# Designing a minibinder against a helical face of Cmr5

A phenylalanine sits on one helix of Thermocrinis Cmr5, with an alanine just before it and threonines and lysines close by, so that aromatic, polar and charged groups share a small area. This protein, the CRISPR type III-B/RAMP module-associated protein Cmr5, was the target for a 63-residue helical minibinder. All structures and outcomes described here are computational predictions, plausible but never verified by measurement.

Target sequence: MRSKVQKLAQLAYECVKEVKGKEFASKYLAYARKLPSMITYNGLLTTVAFAKTKAKKEDAWRKLLEHLEKFLRKEGIKQDNKDLIEFLSEREVQEYRFITKRVLDFSQWLKRVAEGEIEDEGKAD

Starting binder: NQLEEDKEILDAGKEIYSIFKKYKVSEEIQLGMYQTLFQFIYLVEDPEIKKELLKFVMEIINR

Co-folded model of the target and the binder:
Amino acid sequence: MRSKVQKLAQLAYECVKEVKGKEFASKYLAYARKLPSMITYNGLLTTVAFAKTKAKKEDAWRKLLEHLEKFLRKEGIKQDNKDLIEFLSEREVQEYRFITKRVLDFSQWLKRVAEGEIEDEGKAD
Amino acid sequence: NQLEEDKEILDAGKEIYSIFKKYKVSEEIQLGMYQTLFQFIYLVEDPEIKKELLKFVMEIINR
């Protein structure tokens, strides 16, 4: 039986593998690095809304949003076809806070895995 | 009363967007706009006004 940590790491690896080698991979890495702080300081809804406005022109943001929704579906948190923002906005406060913590945990794993799997074109250190 | 307050929150939300639309503001300030608008959606108690404000915000995002 897999622990929750093992499931988070596995899904993050699968998500990053879809992006590795793509033209937008370095931008995905850059955005994955920002994602935990955006969720922490601006909130999950704000972060998703911002990413969605960017996703129209940036494949890296589009893939990040796809990976966040994939996580929510794998957790059984989201099972419908509603827009992600509409879905999140309909949650009660305590459920919204729980979802935010779960997505924050996943975003930390996305960052770690992306840093390990995607070559940084500039010096990050 | 609360219904009047909710209607004013809806109107304020639309006005906040109209102001941000007029000016070319940074991405960080745009994040602040969305943060404010979602806080307004949370504070509205009347379900019809809440749905209307959410619909407005979704239209902005999808433009």
């Amino acid at each position: 039986m897999r622990s929750k940590v093992q499931k988070l790491a596995q899904l993050a690896y699968e998500c990053v593998k879809e992006v590795k080698g793509k033209e937008f991979a370095s931008k995905y890495l850059a955005y994955a690095r920002k994602l935990p702080s955006m969720i922490t300081y601006n909130g999950l809804l704000t972060t998703v809304a911002f990413a969605k406005t960017k996703a129209k022109k940036e494949d890296a943001w589009r893939k990040l949003l796809e990976h966040l929704e994939k996580f929510l579906r794998k957790e059984g948190i989201k099972q419908d076809n509603k827009d992600l923002i509409e879905f999140l906005s309909e949650r009660e406060v305590q459920e919204y806070r729980f979802i935010t913590k779960r997505v924050l945990d996943f975003s930390q794993w996305l960052k770690r895995v992306a840093e390990g799997e995607i070559e940084d074109e500039g010096k990050a250190d | 009363n609360q219904l009047e307050e909710d209607k004013e929150i809806l109107d304020a939300g639309k006005e906040i967007y109209s102001i941000f639309k007029k000016y070319k503001v940074s991405e960080e300030i745009q994040l602040g706009m969305y943060q404010t608008l979602f806080q307004f959606i949370y504070l509205v108690e009347d379900p019809e006004i809440k749905k209307e404000l959410l619909k407005f915000v979704m239209e902005i995002i999808n433009r």

The starting binder had no reliable placement on the target. Each candidate was made from the running best and compared with it.

## The binder's helices

Candidate 1 combined Y17D+F38H+L43T+L54E, and the modelled interface deteriorated. The changes put polar or charged side chains in place of large, mostly hydrophobic ones in helix 1 (position 17), helix 2 (38 and 43) and helix 3 (54). Neither design settled on the target, so no contacts could explain the difference. The start remained the running best.

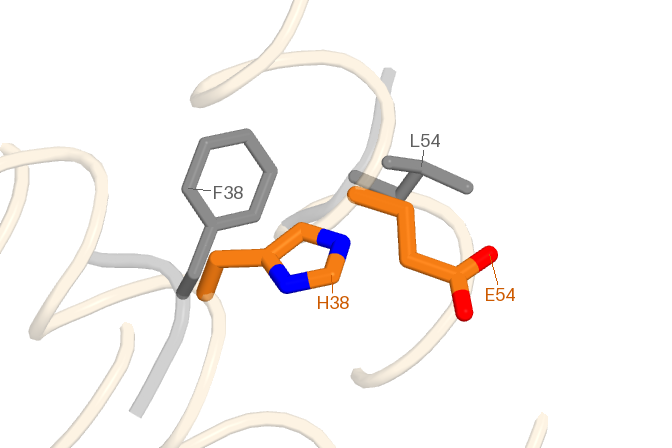
F38H and L54E, with the old binder laid onto the new pose and no target residue near enough to draw; in the close-ups, old side chains are gray, new ones orange and target residues blue. Throughout, dashed lines are the polar contacts of just the one model drawn; a bond that most other predictions lack is treated as absent in the text.

Candidate 2 took L54E alone, and here too the modelled interface deteriorated. The binding position was still uncertain. A charged glutamate may have suited this part of helix 3 less well than leucine, but there were no dependable contacts to support that reading. The change was dropped.

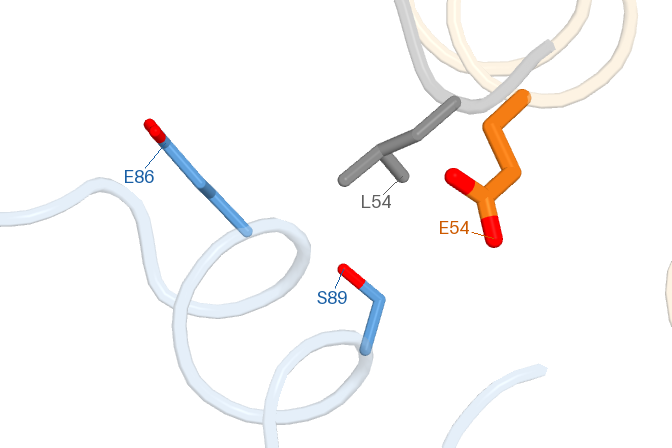
L54E, shown with the target's Glu86 and Ser89.

With E27D+L31F+F38N, candidate 3 brought a deterioration in the modelled interface. All three changes lay in helix 2: an acid was shortened, a leucine became aromatic and an aromatic ring became a small amide. With the binder still unplaced, their effects could not be separated, and none was kept.

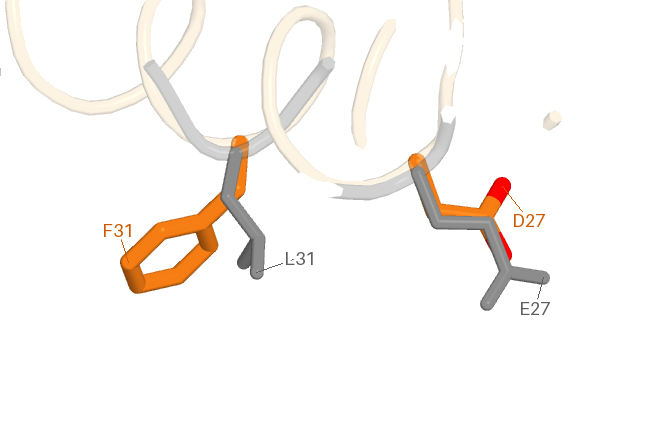
L31F and E27D, with the old binder laid onto the new pose and no target residue within drawing range.

Candidate 4 carried E28N+F38Q+Q39Y+Y42A, and its modelled interface deteriorated relative to the start. Helix 2 lost a negative charge and the rings at 38 and 42, while gaining a ring at 39. Again there was no trustworthy arrangement to interpret, and the start stayed in place.

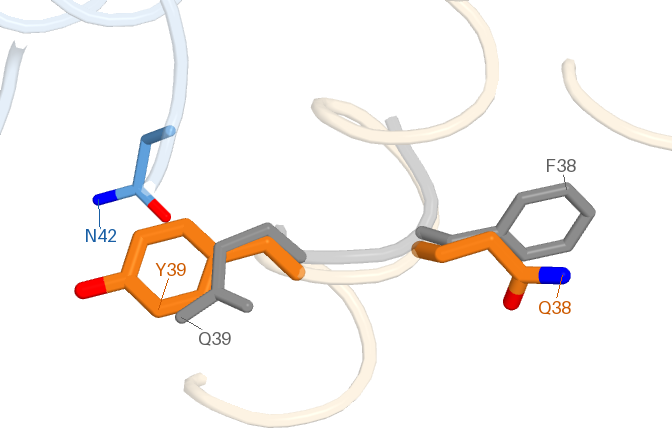
F38Q and Q39Y near the target's Asn42, with the old binder laid onto the new pose.

## The face of helix 2

Candidate 5 made the single change Q30E, and the modelled interface improved. The binder now took up a well-defined position, with its Glu30 lying against the target's Phe50 and forming a salt bridge to the target's Lys54. Glutamate is nearly the same size and shape as glutamine, so the negative charge was the likely cause: pairing with the lysine could have fixed where helix 2 sat. This became the running best.

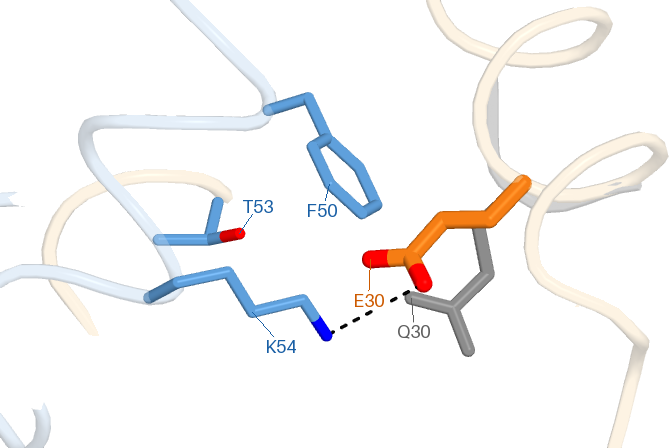
Q30E with the target's Phe50, Thr53 and Lys54.

F38Q, tested alone in candidate 6, made the modelled interface deteriorate sharply. In the running best, the binder's Phe38 rested on the target's Leu45, Thr46, Ala49 and Ile85. With glutamine there, the binder could no longer be placed reliably. That patch is largely nonpolar, and a long, flexible side chain ending in an amide probably paid for leaving water without finding good hydrogen-bond partners. Phe38 was retained.

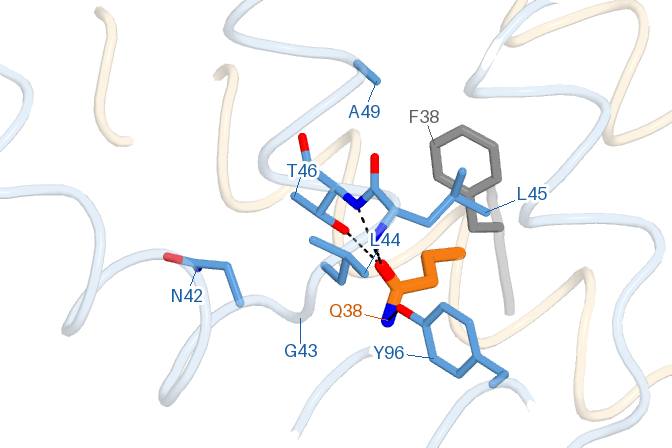
F38Q among target residues including Asn42, Leu45, Thr46, Ala49 and Tyr96.

For candidate 7, Q39K+Y42F, the modelled interface improved. The binder's position 39 made no lasting contact as either glutamine or lysine. Its Tyr42 had touched the target's Val93, whereas Phe42 also reached the target's Leu45 and Tyr96. Removing the hydroxyl may have let the ring settle further into this hydrophobic area, though the two changes were not tested separately.

Contacts shifted elsewhere too. The binder's Glu27 moved its salt bridge from the target's Lys34 to Lys54. The binder's Tyr34 traded packing against the target's Thr53 for a hydrogen bond to it and gained contact with the target's Phe50, while the binder's Ile61 left Thr53. Both changes were carried forward.

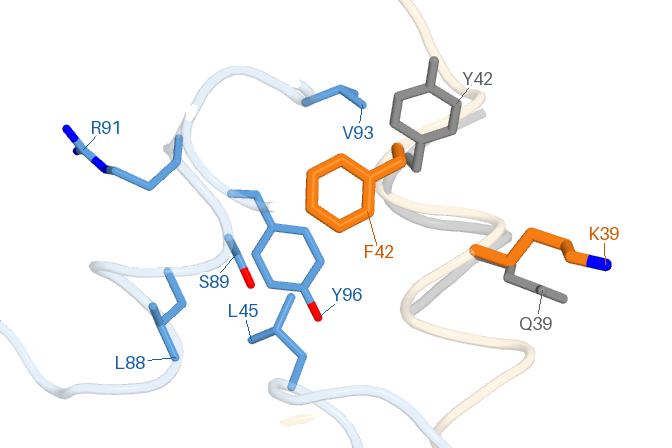
Y42F and Q39K, with target residues including Leu45, Val93 and Tyr96.

Candidate 8 tested Y34I, and the deterioration of the modelled interface was large. The binder's Tyr34 had covered the target's Thr46, Ala49 and Phe50 and hydrogen-bonded to its Thr53. With isoleucine, no dependable binding position remained. Isoleucine is hydrophobic but shorter and branched, and it presumably could replace neither the flat ring nor the hydroxyl. The running best was unchanged.

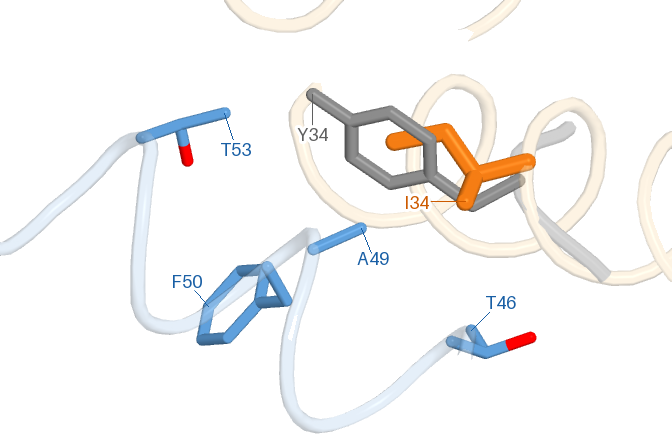
Y34I with the target's Thr46, Ala49, Phe50 and Thr53.

Candidate 9 brought together N1S+E27D+F38T+F56L, and the modelled interface improved. The binder's positions 1 and 56 had no persistent target contacts before or after. Its Asp27 kept the salt bridge to the target's Lys54 and the contact with Phe50, although it no longer packed along the lysine. The binder's Thr38 gave up the ring's contacts with the target's Ala49 and Ile85, but still touched Leu45 and formed a hydrogen bond to Thr46. Nearby, the binder's Gln35 exchanged a backbone hydrogen bond with the target's Thr46 for hydrogen bonds to the target's Asn42 and the backbone of its Tyr41.

Threonine may have been tolerated where glutamine was not because it offered a methyl group to the nonpolar patch and had a partner for its hydroxyl. No single change could be credited with the gain, and all four entered the running best.

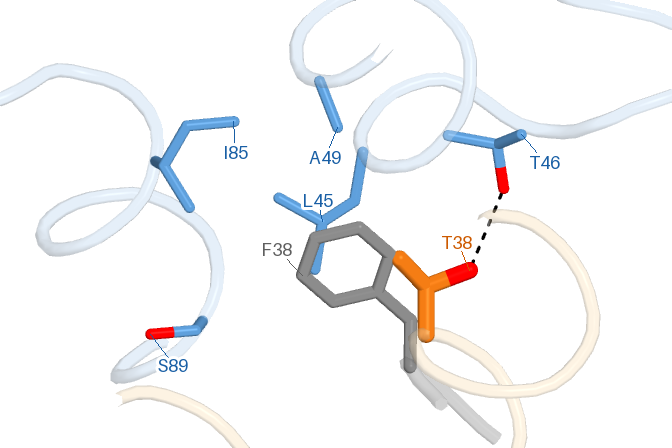
F38T with the target's Leu45, Thr46, Ala49, Ile85 and Ser89.

## Position 42 and helix 3

With F42N, the only change in candidate 10, the modelled interface deteriorated greatly. The binder's Phe42 had lain against the target's Leu45 and Tyr96, and with asparagine the binder lost its defined placement. A short polar amide was probably unable to cover these hydrophobic neighbours. The change was discarded.

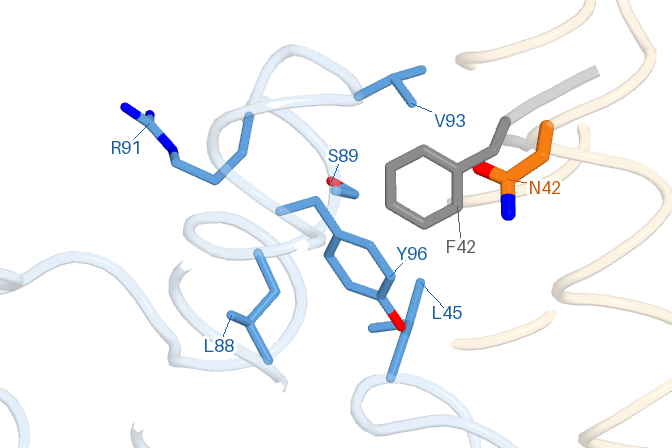
F42N, with target residues including Leu45, Val93 and Tyr96.

Candidate 11, M58N, left the modelled interface essentially unchanged. Met58, in the binder's helix 3, had packed against the target's Ile85, which Asn58 only grazed. Since weakening that contact made so little difference, it appeared to be peripheral. The running best kept its methionine.

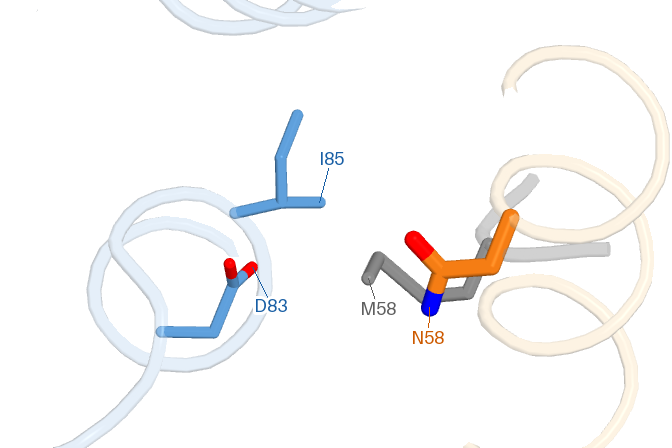
M58N with the target's Asp83 and Ile85.

In candidate 12, E30Q+F42L+R63K, the modelled interface deteriorated. The binder's Gln30 lost the salt bridge to the target's Lys54 and only brushed that residue, Phe50 and Thr53. The binder's Leu42 kept the same partners as the phenylalanine, the target's Leu45 and Tyr96. At the binder's C-terminus, Arg63 had made glancing contact with the target's Thr53 and Lys56, while Lys63 formed a backbone hydrogen bond with Lys56. The binder's Leu31 also came away from the target's Asn42.

Losing the charge at 30 was the most plausible cause, given what Q30E had done alone, but the other changes may have contributed. None was adopted.

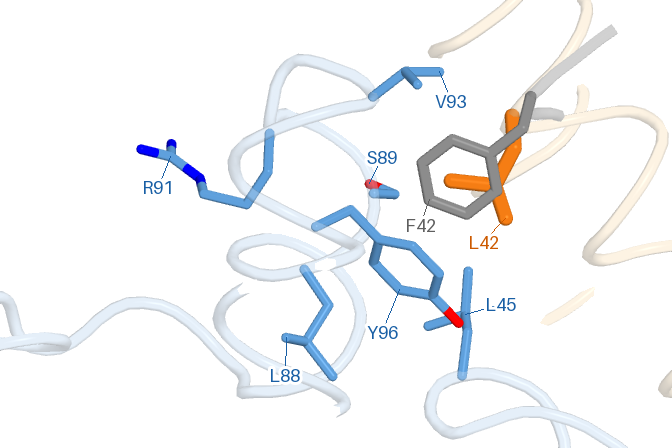
F42L, with target residues including Leu45, Val93 and Tyr96.

Candidate 13 introduced E8K+T38F+F42Y, and the modelled interface improved. Position 8, in the binder's helix 1, had no steady contact with either charge. The restored Phe38 gave up threonine's hydrogen bond and again spread over the target's Leu45, Thr46, Ala49 and Ile85. The binder's Tyr42 met the target's Val93 in place of Leu45 and Tyr96, and the binder's Leu54 lost contact with the target's Glu86.

Broader hydrophobic coverage at 38 could have explained the gain, as could a longer-range effect of the charge at 8. Since the gain came while reversing two changes from earlier improved candidates, it also cautioned against crediting every member of a successful group. All three changes were carried forward.

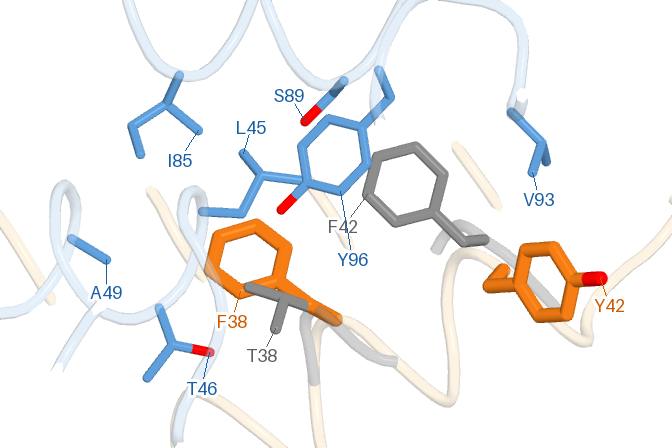
T38F and F42Y, with target residues including Leu45, Thr46, Ala49, Ile85, Val93 and Tyr96.

## Charges and rings along helix 2

D27Y+K39Y, in candidate 14, caused a steep deterioration in the modelled interface. The binder's Tyr27 still lay against the target's Phe50 but could not form aspartate's salt bridge to Lys54. Position 39 of the binder remained without a stable contact. The missing charge pair was the likeliest explanation, although an indirect effect of Tyr39 could not be excluded. The running best stood.

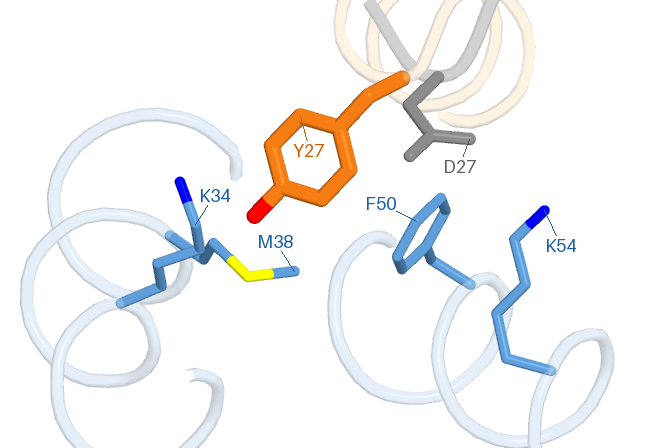
D27Y with the target's Lys34, Met38, Phe50 and Lys54.

Candidate 15 contained L31V+Y34F+F38W+N62Y, and the modelled interface deteriorated severely. The binder had no reliable position afterwards. Valine shortened the binder's Leu31, which had touched the target's Asn42 and Phe50. Phenylalanine at 34 lacked the hydroxyl that had bonded to the target's Thr53, and tryptophan at 38 may have been too bulky for the patch around the target's Leu45 and Ala49. The binder's Asn62 had only skimmed the target's Lys56. Even these mostly conservative changes were not tolerated together, and all were dropped.

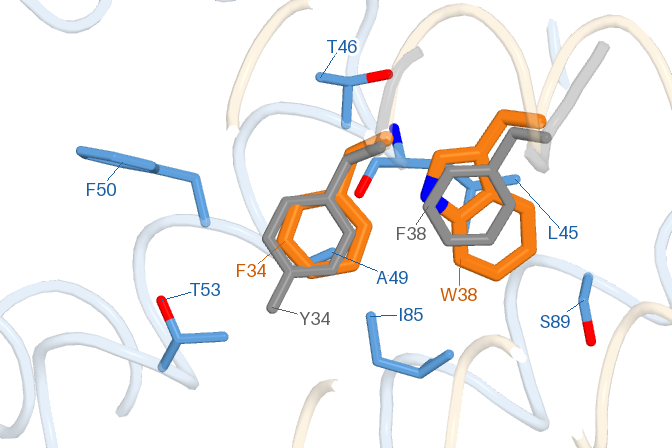
F38W and Y34F, with target residues including Leu45, Thr46, Ala49, Phe50, Thr53 and Ile85.

With Y34I+F38H+Y42S in candidate 16, the modelled interface deteriorated by a wide margin, and the binder again lacked a defined placement. The changes replaced the rings on successive turns of helix 2, which had run from the target's Phe50 past Leu45 to Val93. Y34I had already been damaging alone, so the result said little about histidine at 38 or serine at 42 individually. The candidate was set aside.

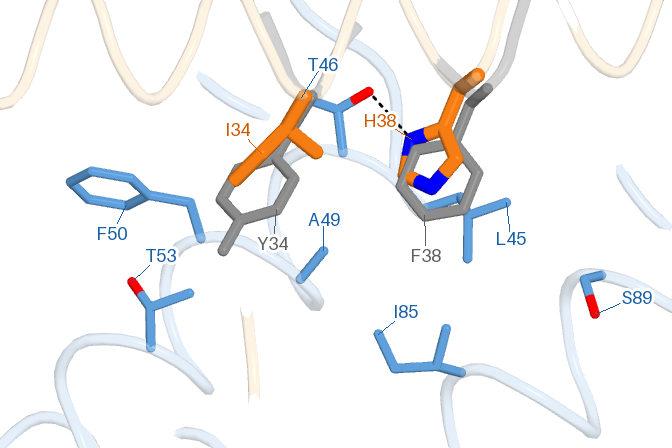
F38H and Y34I, with target residues including Leu45, Thr46, Ala49, Phe50, Thr53 and Ile85.

## The whole interface

The best design overall was candidate 13. Its modelled interface was greatly improved over the start and was predicted with confidence. It differed from the starting binder by N1S+E8K+E27D+Q30E+Q39K+F56L, with positions 38 and 42 back at their original residues.

Final binder: SQLEEDKKILDAGKEIYSIFKKYKVSDEIELGMYQTLFKFIYLVEDPEIKKELLKLVMEIINR

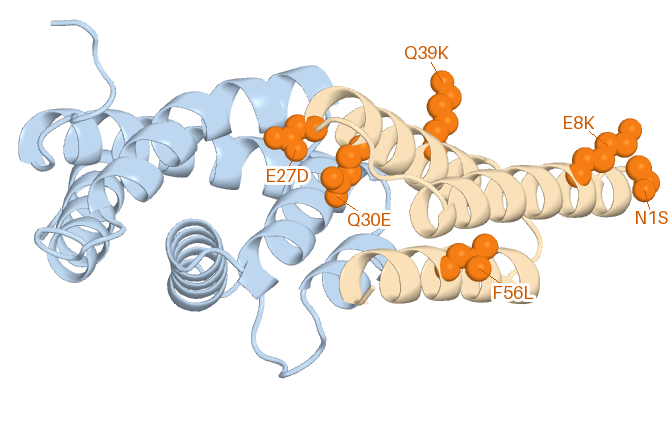
The final complex, with the target in pale blue, the binder in pale orange and the side chains that differ from the start as orange spheres.

The predictions favored a binder that laid one face of helix 2 across the target, with acids at one end and aromatic rings along the rest. Glutamate at binder position 30 and aspartate or glutamate at 27 paired with the target's Lys54 beside Phe50. Tyrosine at 34 covered the target's Thr46, Ala49 and Phe50 and bonded to Thr53. Phenylalanine at 38 suited the patch around the target's Leu45 and Ile85, though threonine was tolerated, and tyrosine or phenylalanine at 42 suited the area around the target's Val93 and Tyr96.

In support, the binder's Leu31 packed against the target's Asn42 and Phe50, and its Gln35 hydrogen-bonded to the target's Tyr41 backbone and Asn42. From helix 3, the binder's Leu54, Met58 and Ile61 touched the target's Ser89, Ile85 and the Ala49 to Lys56 stretch respectively, with the methionine mattering little. The predictions argued against removing either acid, replacing Tyr34 with isoleucine, or putting a polar amide at 38 or 42.